The target was 6,7-dimethyl-8-ribityllumazine synthase 2 from Brucella abortus.

Target sequence: MNQSCPNKTSFKIAFIQARWHADIVDEARKSFVAELAAKTGGSVEVEIFDVPGAYEIPLHAKTLARTGRYAAIVGAAFVIDGGIYRHDFVATAVINGMMQVQLETEVPVLSVVLTPHHFHESKEHHDFFHAHFKVKGVEAAHAALQIVSERSRIAALV

Starting nanobody, numbered sequentially: QVQLVESGGGVVQPGRSLRLSCAASGFTLSGSLMGWYRQAPGKQRELVASIYDDGRFINYADSVKGRFTISRDNSKNTMYLQMNSLKPEDTAVYYCAKLSQVFPILDLYWGQGTQVTVSS

Folding the sequences together gives this model.
Amino acid sequence: MNQSCPNKTSFKIAFIQARWHADIVDEARKSFVAELAAKTGGSVEVEIFDVPGAYEIPLHAKTLARTGRYAAIVGAAFVIDGGIYRHDFVATAVINGMMQVQLETEVPVLSVVLTPHHFHESKEHHDFFHAHFKVKGVEAAHAALQIVSERSRIAALV
Amino acid sequence: QVQLVESGGGVVQPGRSLRLSCAASGFTLSGSLMGWYRQAPGKQRELVASIYDDGRFINYADSVKGRFTISRDNSKNTMYLQMNSLKPEDTAVYYCAKLSQVFPILDLYWGQGTQVTVSS
Repeated sequence: MNQSCPNKTSFKIAFIQARWHADIVDEARKSFVAELAAKTGGSVEVEIFDVPGAYEIPLHAKTLARTGRYAAIVGAAFVIDGGIYRHDFVATAVINGMMQVQLETEVPVLSVVLTPHHFHESKEHHDFFHAHFKVKGVEAAHAALQIVSERSRIAALV
Repeated sequence: QVQLVESGGGVVQPGRSLRLSCAASGFTLSGSLMGWYRQAPGKQRELVASIYDDGRFINYADSVKGRFTISRDNSKNTMYLQMNSLKPEDTAVYYCAKLSQVFPILDLYWGQGTQVTVSS
């Protein structure tokens, strides 16, 4: 029995990425994938799913969770302008939906859904948000590995 | 009552060095992305360098890579920008910036700016 290896058998993670502000959001996906490859030697497969915007993430996550194919799901978006809705309200609704999905399906749903405090700041400070999403991608990779490992450990308790 | 206070700007000749400091108060720097922006006359504000928390995720604008070094000392709640081999095009007001996150909201804080002038 191989009990000391931090990366177990291969498993899959779904990464759902919004296409609004894709240049920023893509940095989270890129750093997530790179960090997982570095930490697991490629034993963890990441499957990428595109959605138009943040609002589509919760239903997509629920559908993917219900397949039983993924050990964890990540949803990433940068919410700046919700059209007729405030961006902070949209971000909050999406995150609440993602929480509900993971509680209903018992599949971890990790959030990289972020929104700036003020709308105008995002336009002036693109590169700072771009750099921030790189950080969040790495943090999400670490969290995904940790929660999948912890859930395996809990399952072994009966 | 978050405050960011820059220091170390001045007038220098091309080829010389300056070290900018950003002292933070009202919060710790731990768990945050910090950076230096600059705004040259007639230009948009641009990110020069950024650094996360423990010194990971260091990024530089191409125009300063190899010449500028960003660092931070979390025990002193201070971030630094070492600017070597300064050029006239580095002339700008330099701003310290901090990106705070109260999930899921990103708040951006600014210092008042410090002038750097590179002229012969």

All structures and binding outcomes were computed, and none was measured.

The first round made P104→A in the binder's CDR3, where proline had rested on target I95 and formed a backbone hydrogen bond with T115. Predicted engagement improved, and the variant became the current lead. Alanine kept the bond and lay against target L114 instead, suggesting that a small residue without proline's ring let the paired backbones settle more comfortably.

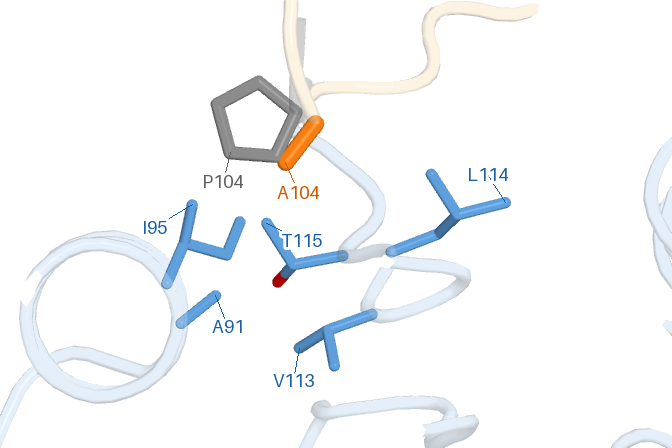
P104→A near target I95, L114 and T115, with the old side chain gray, the new one orange and target residues blue. These views use one predicted model apiece and draw its polar contacts as dashes; the description keeps to bonds found in a majority of the models.

Round two combined F57→D, K98→L and L99→I. In CDR2, F57 had covered target K134, V135 and V138; in CDR3, K98 had grazed target F128, while L99 met F128, F129 and H132. Predicted affinity went down, and the lead was retained. L98 and I99 preserved their predecessors' contacts, but D57 reached only target V135. Losing aromatic cover over the valines plausibly outweighed a new salt bridge from binder R56 to target E139, although no replacement was tested alone.

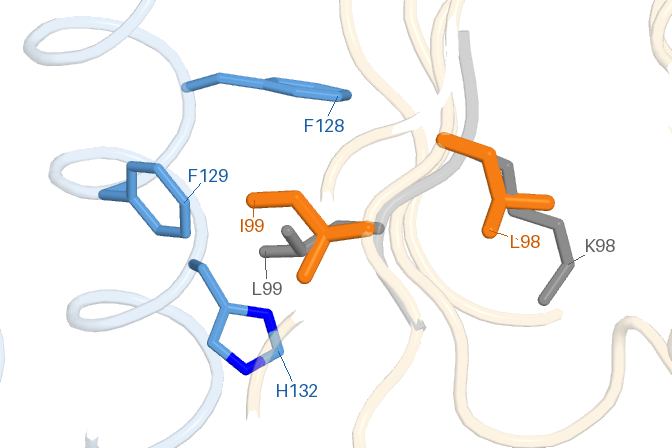
L99→I and K98→L beside target F128, F129 and H132.

Round three introduced S32→E, Q101→E and F103→G. S32 in CDR1 had no stable partner; in CDR3, Q101 had hydrogen-bonded to target H132 and K136, and F103 had touched target I95. The variant was predicted to bind more tightly and became the current lead. E101 kept the bond to target H132, packed against L114 and K136, and formed a salt bridge with K136. E32 made no lasting contact, and G103 only brushed target L114. Charge pairing offered a likely explanation, though its share of the gain was not isolated.

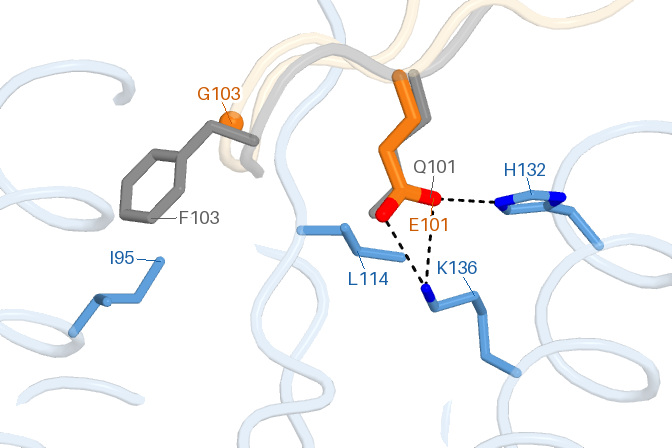
Q101→E and F103→G with target I95, L114, H132 and K136.

Round four tested I105→N at a CDR3 position that had leaned on target H117. For predicted binding, the replacement was essentially inconsequential, and it was not kept. N105 hydrogen-bonded to target D88 instead, while binder D107 switched its hydrogen bond from target H117 to H118. The new polar contacts may simply have balanced those given up.

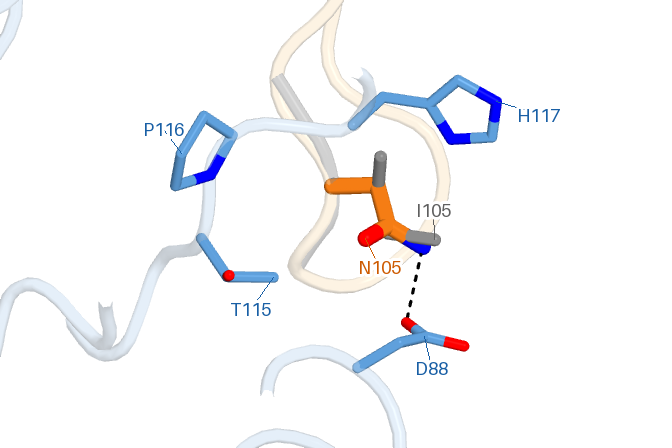
I105→N near target D88 and H117.

Round five brought together L33→F, A104→G and D107→T. L33 in CDR1 had contacted target F128, A131 and H132, A104 had paired with the backbone of target T115, and D107 in CDR3 had touched and hydrogen-bonded to target H117. The computed outcome was a loss, so the lead stood. F33 additionally reached target V135 and G104 kept the backbone bond, but T107 scarcely met target H117, and binder E101 lost its bond to target H132. Weaker polar contacts or glycine's flexibility could have contributed.

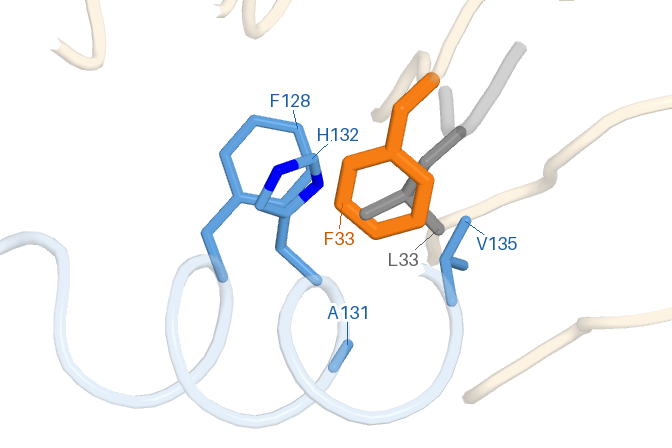
L33→F against target F128, A131, H132 and V135.

Round six examined A104→I, where alanine's steady contact had been its backbone bond to target T115. Modelled engagement was slightly reduced relative to the current lead, and alanine stayed. Isoleucine retained the bond and added packing against target A91, T92, I95 and T115, while binder D107 lost its hydrogen bond to target H117. The extra contact brought no benefit, perhaps because the branched side chain disturbed the neighbouring loop.

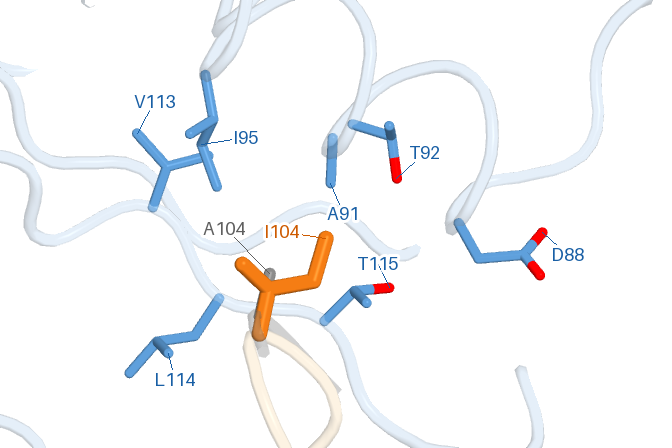
A104→I among target A91, T92, I95 and T115.

Round seven made I105→Q, replacing the isoleucine that lay against target H117. Predicted affinity stayed about the same, and the lead was unchanged. Glutamine packed against target T115 and H117 and hydrogen-bonded to H117, whereas binder D107 lost its own bond to that histidine. Together with the asparagine result, this suggested that position 105 accepted polar and nonpolar side chains about equally.

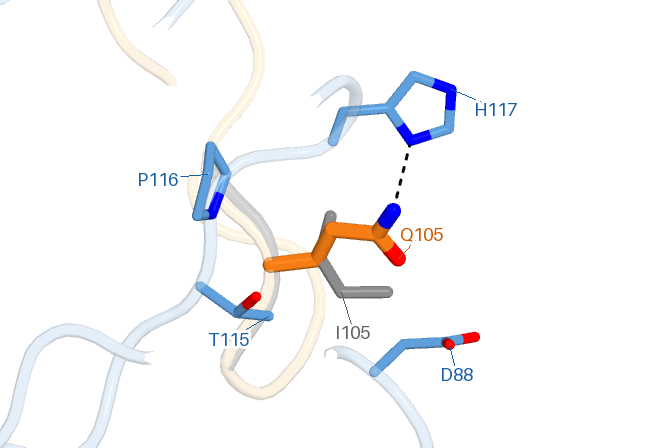
I105→Q beside target T115, P116 and H117.

Round eight combined Y52→W, F57→E and L106→H. Y52 in CDR2 had touched target V135, and F57 had spanned target K134, V135 and V138. L106 in CDR3 had sat among target L114, F129 and H132, with backbone bonds to T115 and H117. The variant was expected to bind far less tightly and was dropped. It could not be placed reliably on the target, so no contacts explained the loss. Putting polar groups on two largely hydrophobic patches was one possible cause.

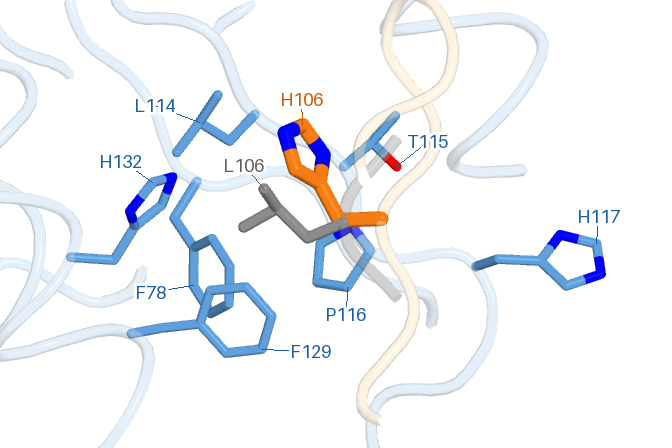
L106→H with target L114, T115, H117, F129 and H132.

Round nine tested L108→I in CDR3, where leucine had contacted target H125 and F128. The replacement was beneficial for predicted binding and joined the current lead. Isoleucine kept both partners, binder A97 regained contact with target F128, and binder D107 lost its hydrogen bond to target H117. Branching closer to the backbone may have improved the fit around the F128 ring, though the contacts alone did not establish this.

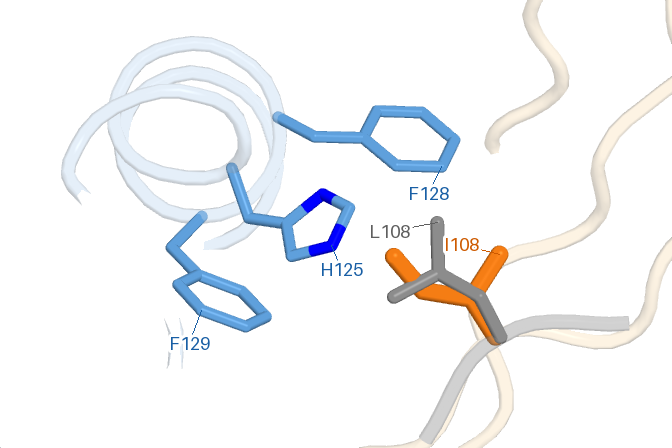
L108→I beside target H125, F128 and F129.

Round ten introduced S50→V in CDR2, where serine had abutted target F128. The computed outcome was no appreciable change, and serine was retained. Valine met the same ring, suggesting that either small side chain sufficed. A salt bridge from binder R45 to target E124 and a restored bond from binder D107 to target H117 gave no evident advantage.

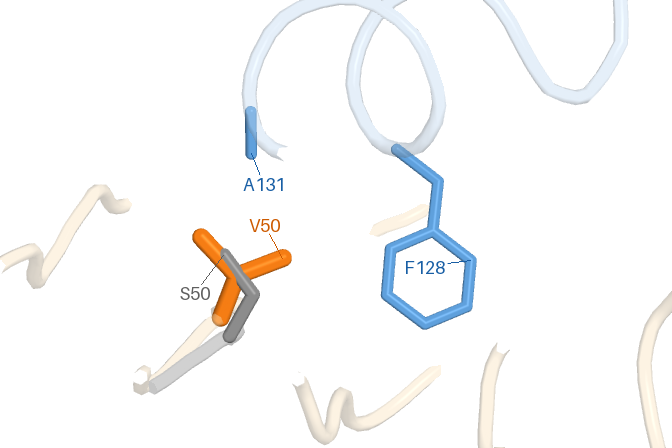
S50→V near target F128 and A131.

Round eleven made L33→F, G103→F and D107→T. L33 had lain against target F128, A131 and H132, G103 had lacked a steady partner, and D107 had rested on target H117. Predicted engagement was reduced, and the variant was set aside. F33 again added target V135, F103 found no partner, and T107 still touched target H117. Framework residue Y37 of the binder shifted from target H125 to E124. Both variants carrying L33→F and D107→T had lost ground, which cast suspicion on the pair without separating them.

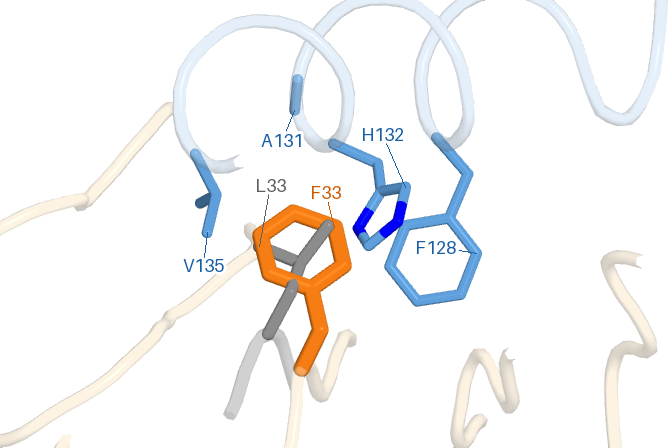
L33→F with target F128, A131, H132 and V135.

Round twelve combined M34→I, F57→Y and E101→V. M34 in CDR1 had skimmed target F128, F57 had covered target K134, V135 and V138, and E101 had engaged target L114, H132 and K136. Predicted affinity fell sharply, leaving the lead in place. I34 remained peripheral, Y57 lost target V135, and V101 merely touched target H132. Binder Y37 and W110 also lost target H125. Removing the salt bridge and hydrogen bond at 101 probably mattered, although the other replacements could have contributed.

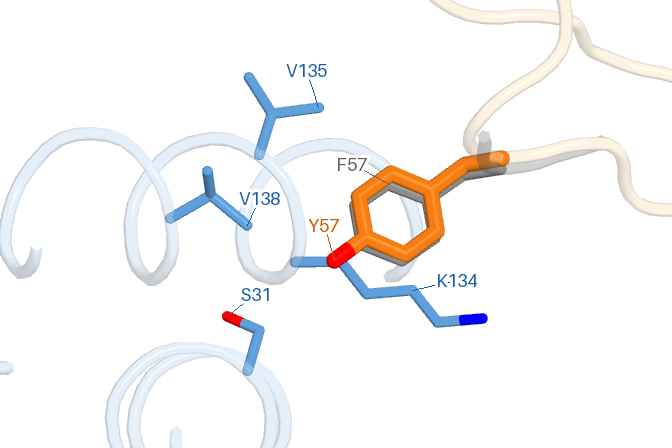
F57→Y beside target K134, V135 and V138.

Round thirteen tested L99→Q, A104→W and L106→N. Both leucines had packed against target F129 and H132, with L99 also meeting target F128. A104 and L106 had touched target L114 and bonded to the adjoining backbone. The variant was predicted to bind much more weakly and was discarded. No dependable bound arrangement emerged, so the cause remained uncertain; the amides may have suited the aromatic surface poorly, and tryptophan may have crowded the backbone pairing.

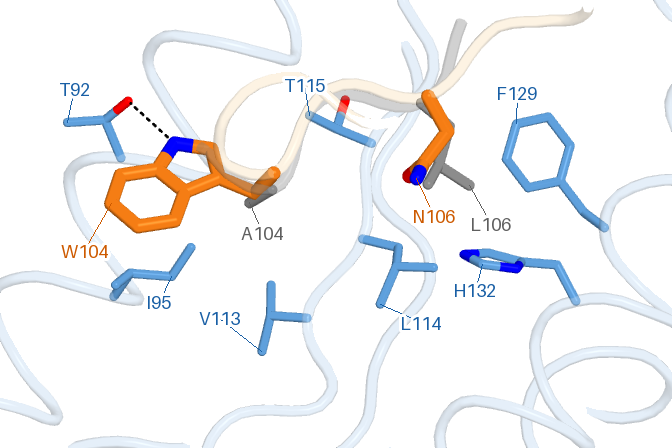
L106→N and A104→W near target I95, L114, T115 and F129.

Round fourteen made L106→W alone, replacing the leucine nestled among target L114, F129 and H132. This was severely harmful to predicted binding, and leucine stayed. Tryptophan kept the backbone bonds to target T115 and H117 and touched P116 and F129, but lost L114 and H132. Binder L99 also lost target F129. The indole was probably too large for the space that leucine filled.

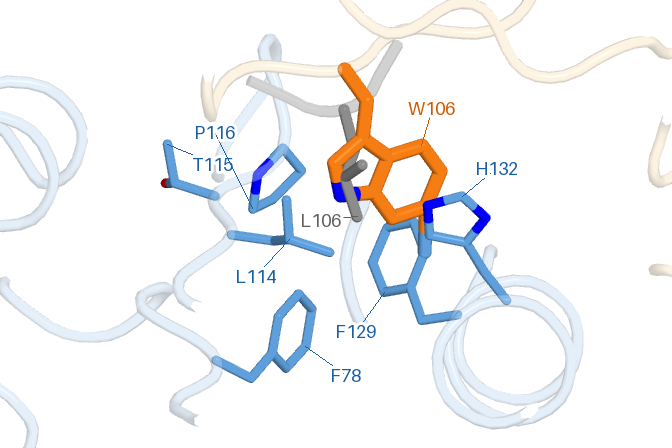
L106→W among target L114, P116, F129 and H132.

The best design was the lead from round nine, carrying S32→E, Q101→E, F103→G, P104→A and L108→I. It was predicted to bind far better than the starting nanobody, and its interface was modelled with confidence.

Final sequence: QVQLVESGGGVVQPGRSLRLSCAASGFTLSGELMGWYRQAPGKQRELVASIYDDGRFINYADSVKGRFTISRDNSKNTMYLQMNSLKPEDTAVYYCAKLSEVGAILDIYWGQGTQVTVSS

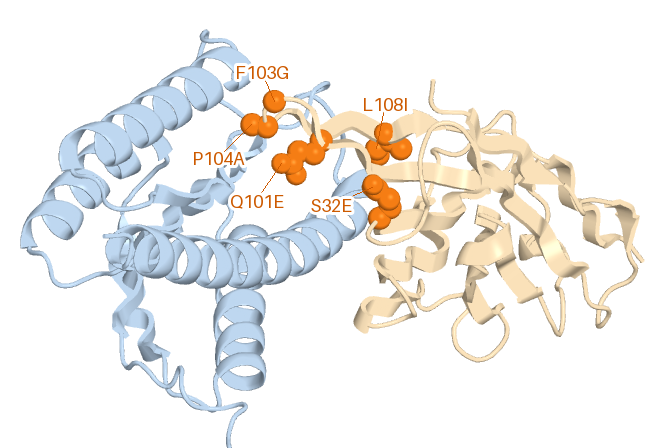
The final complex, with the target pale blue, the binder pale orange and side chains that differ from the start shown as orange spheres.

Overall, the predictions favored a binder that surrounded target F128, F129 and H132 with aliphatic side chains at 33, 99, 106 and 108, notably leucine at 106 and isoleucine at 108. The backbone of binder 104 and 106 paired with target T115 and H117, and alanine served best at 104. The preferred design also placed glutamate at 101 opposite target K136, aromatic Y52 and F57 on the target helix around V135, and framework Y37 and W110 against target H125. Binder positions 50 and 105 tolerated the alternatives tried. The predictions argued strongly against tryptophan at 106 and mildly against added bulk at 104. Less certainly, because these came in combinations, they disfavored polar residues at 99 and 106, acidic residues at 57, valine at 101, and phenylalanine at 33 together with threonine at 107.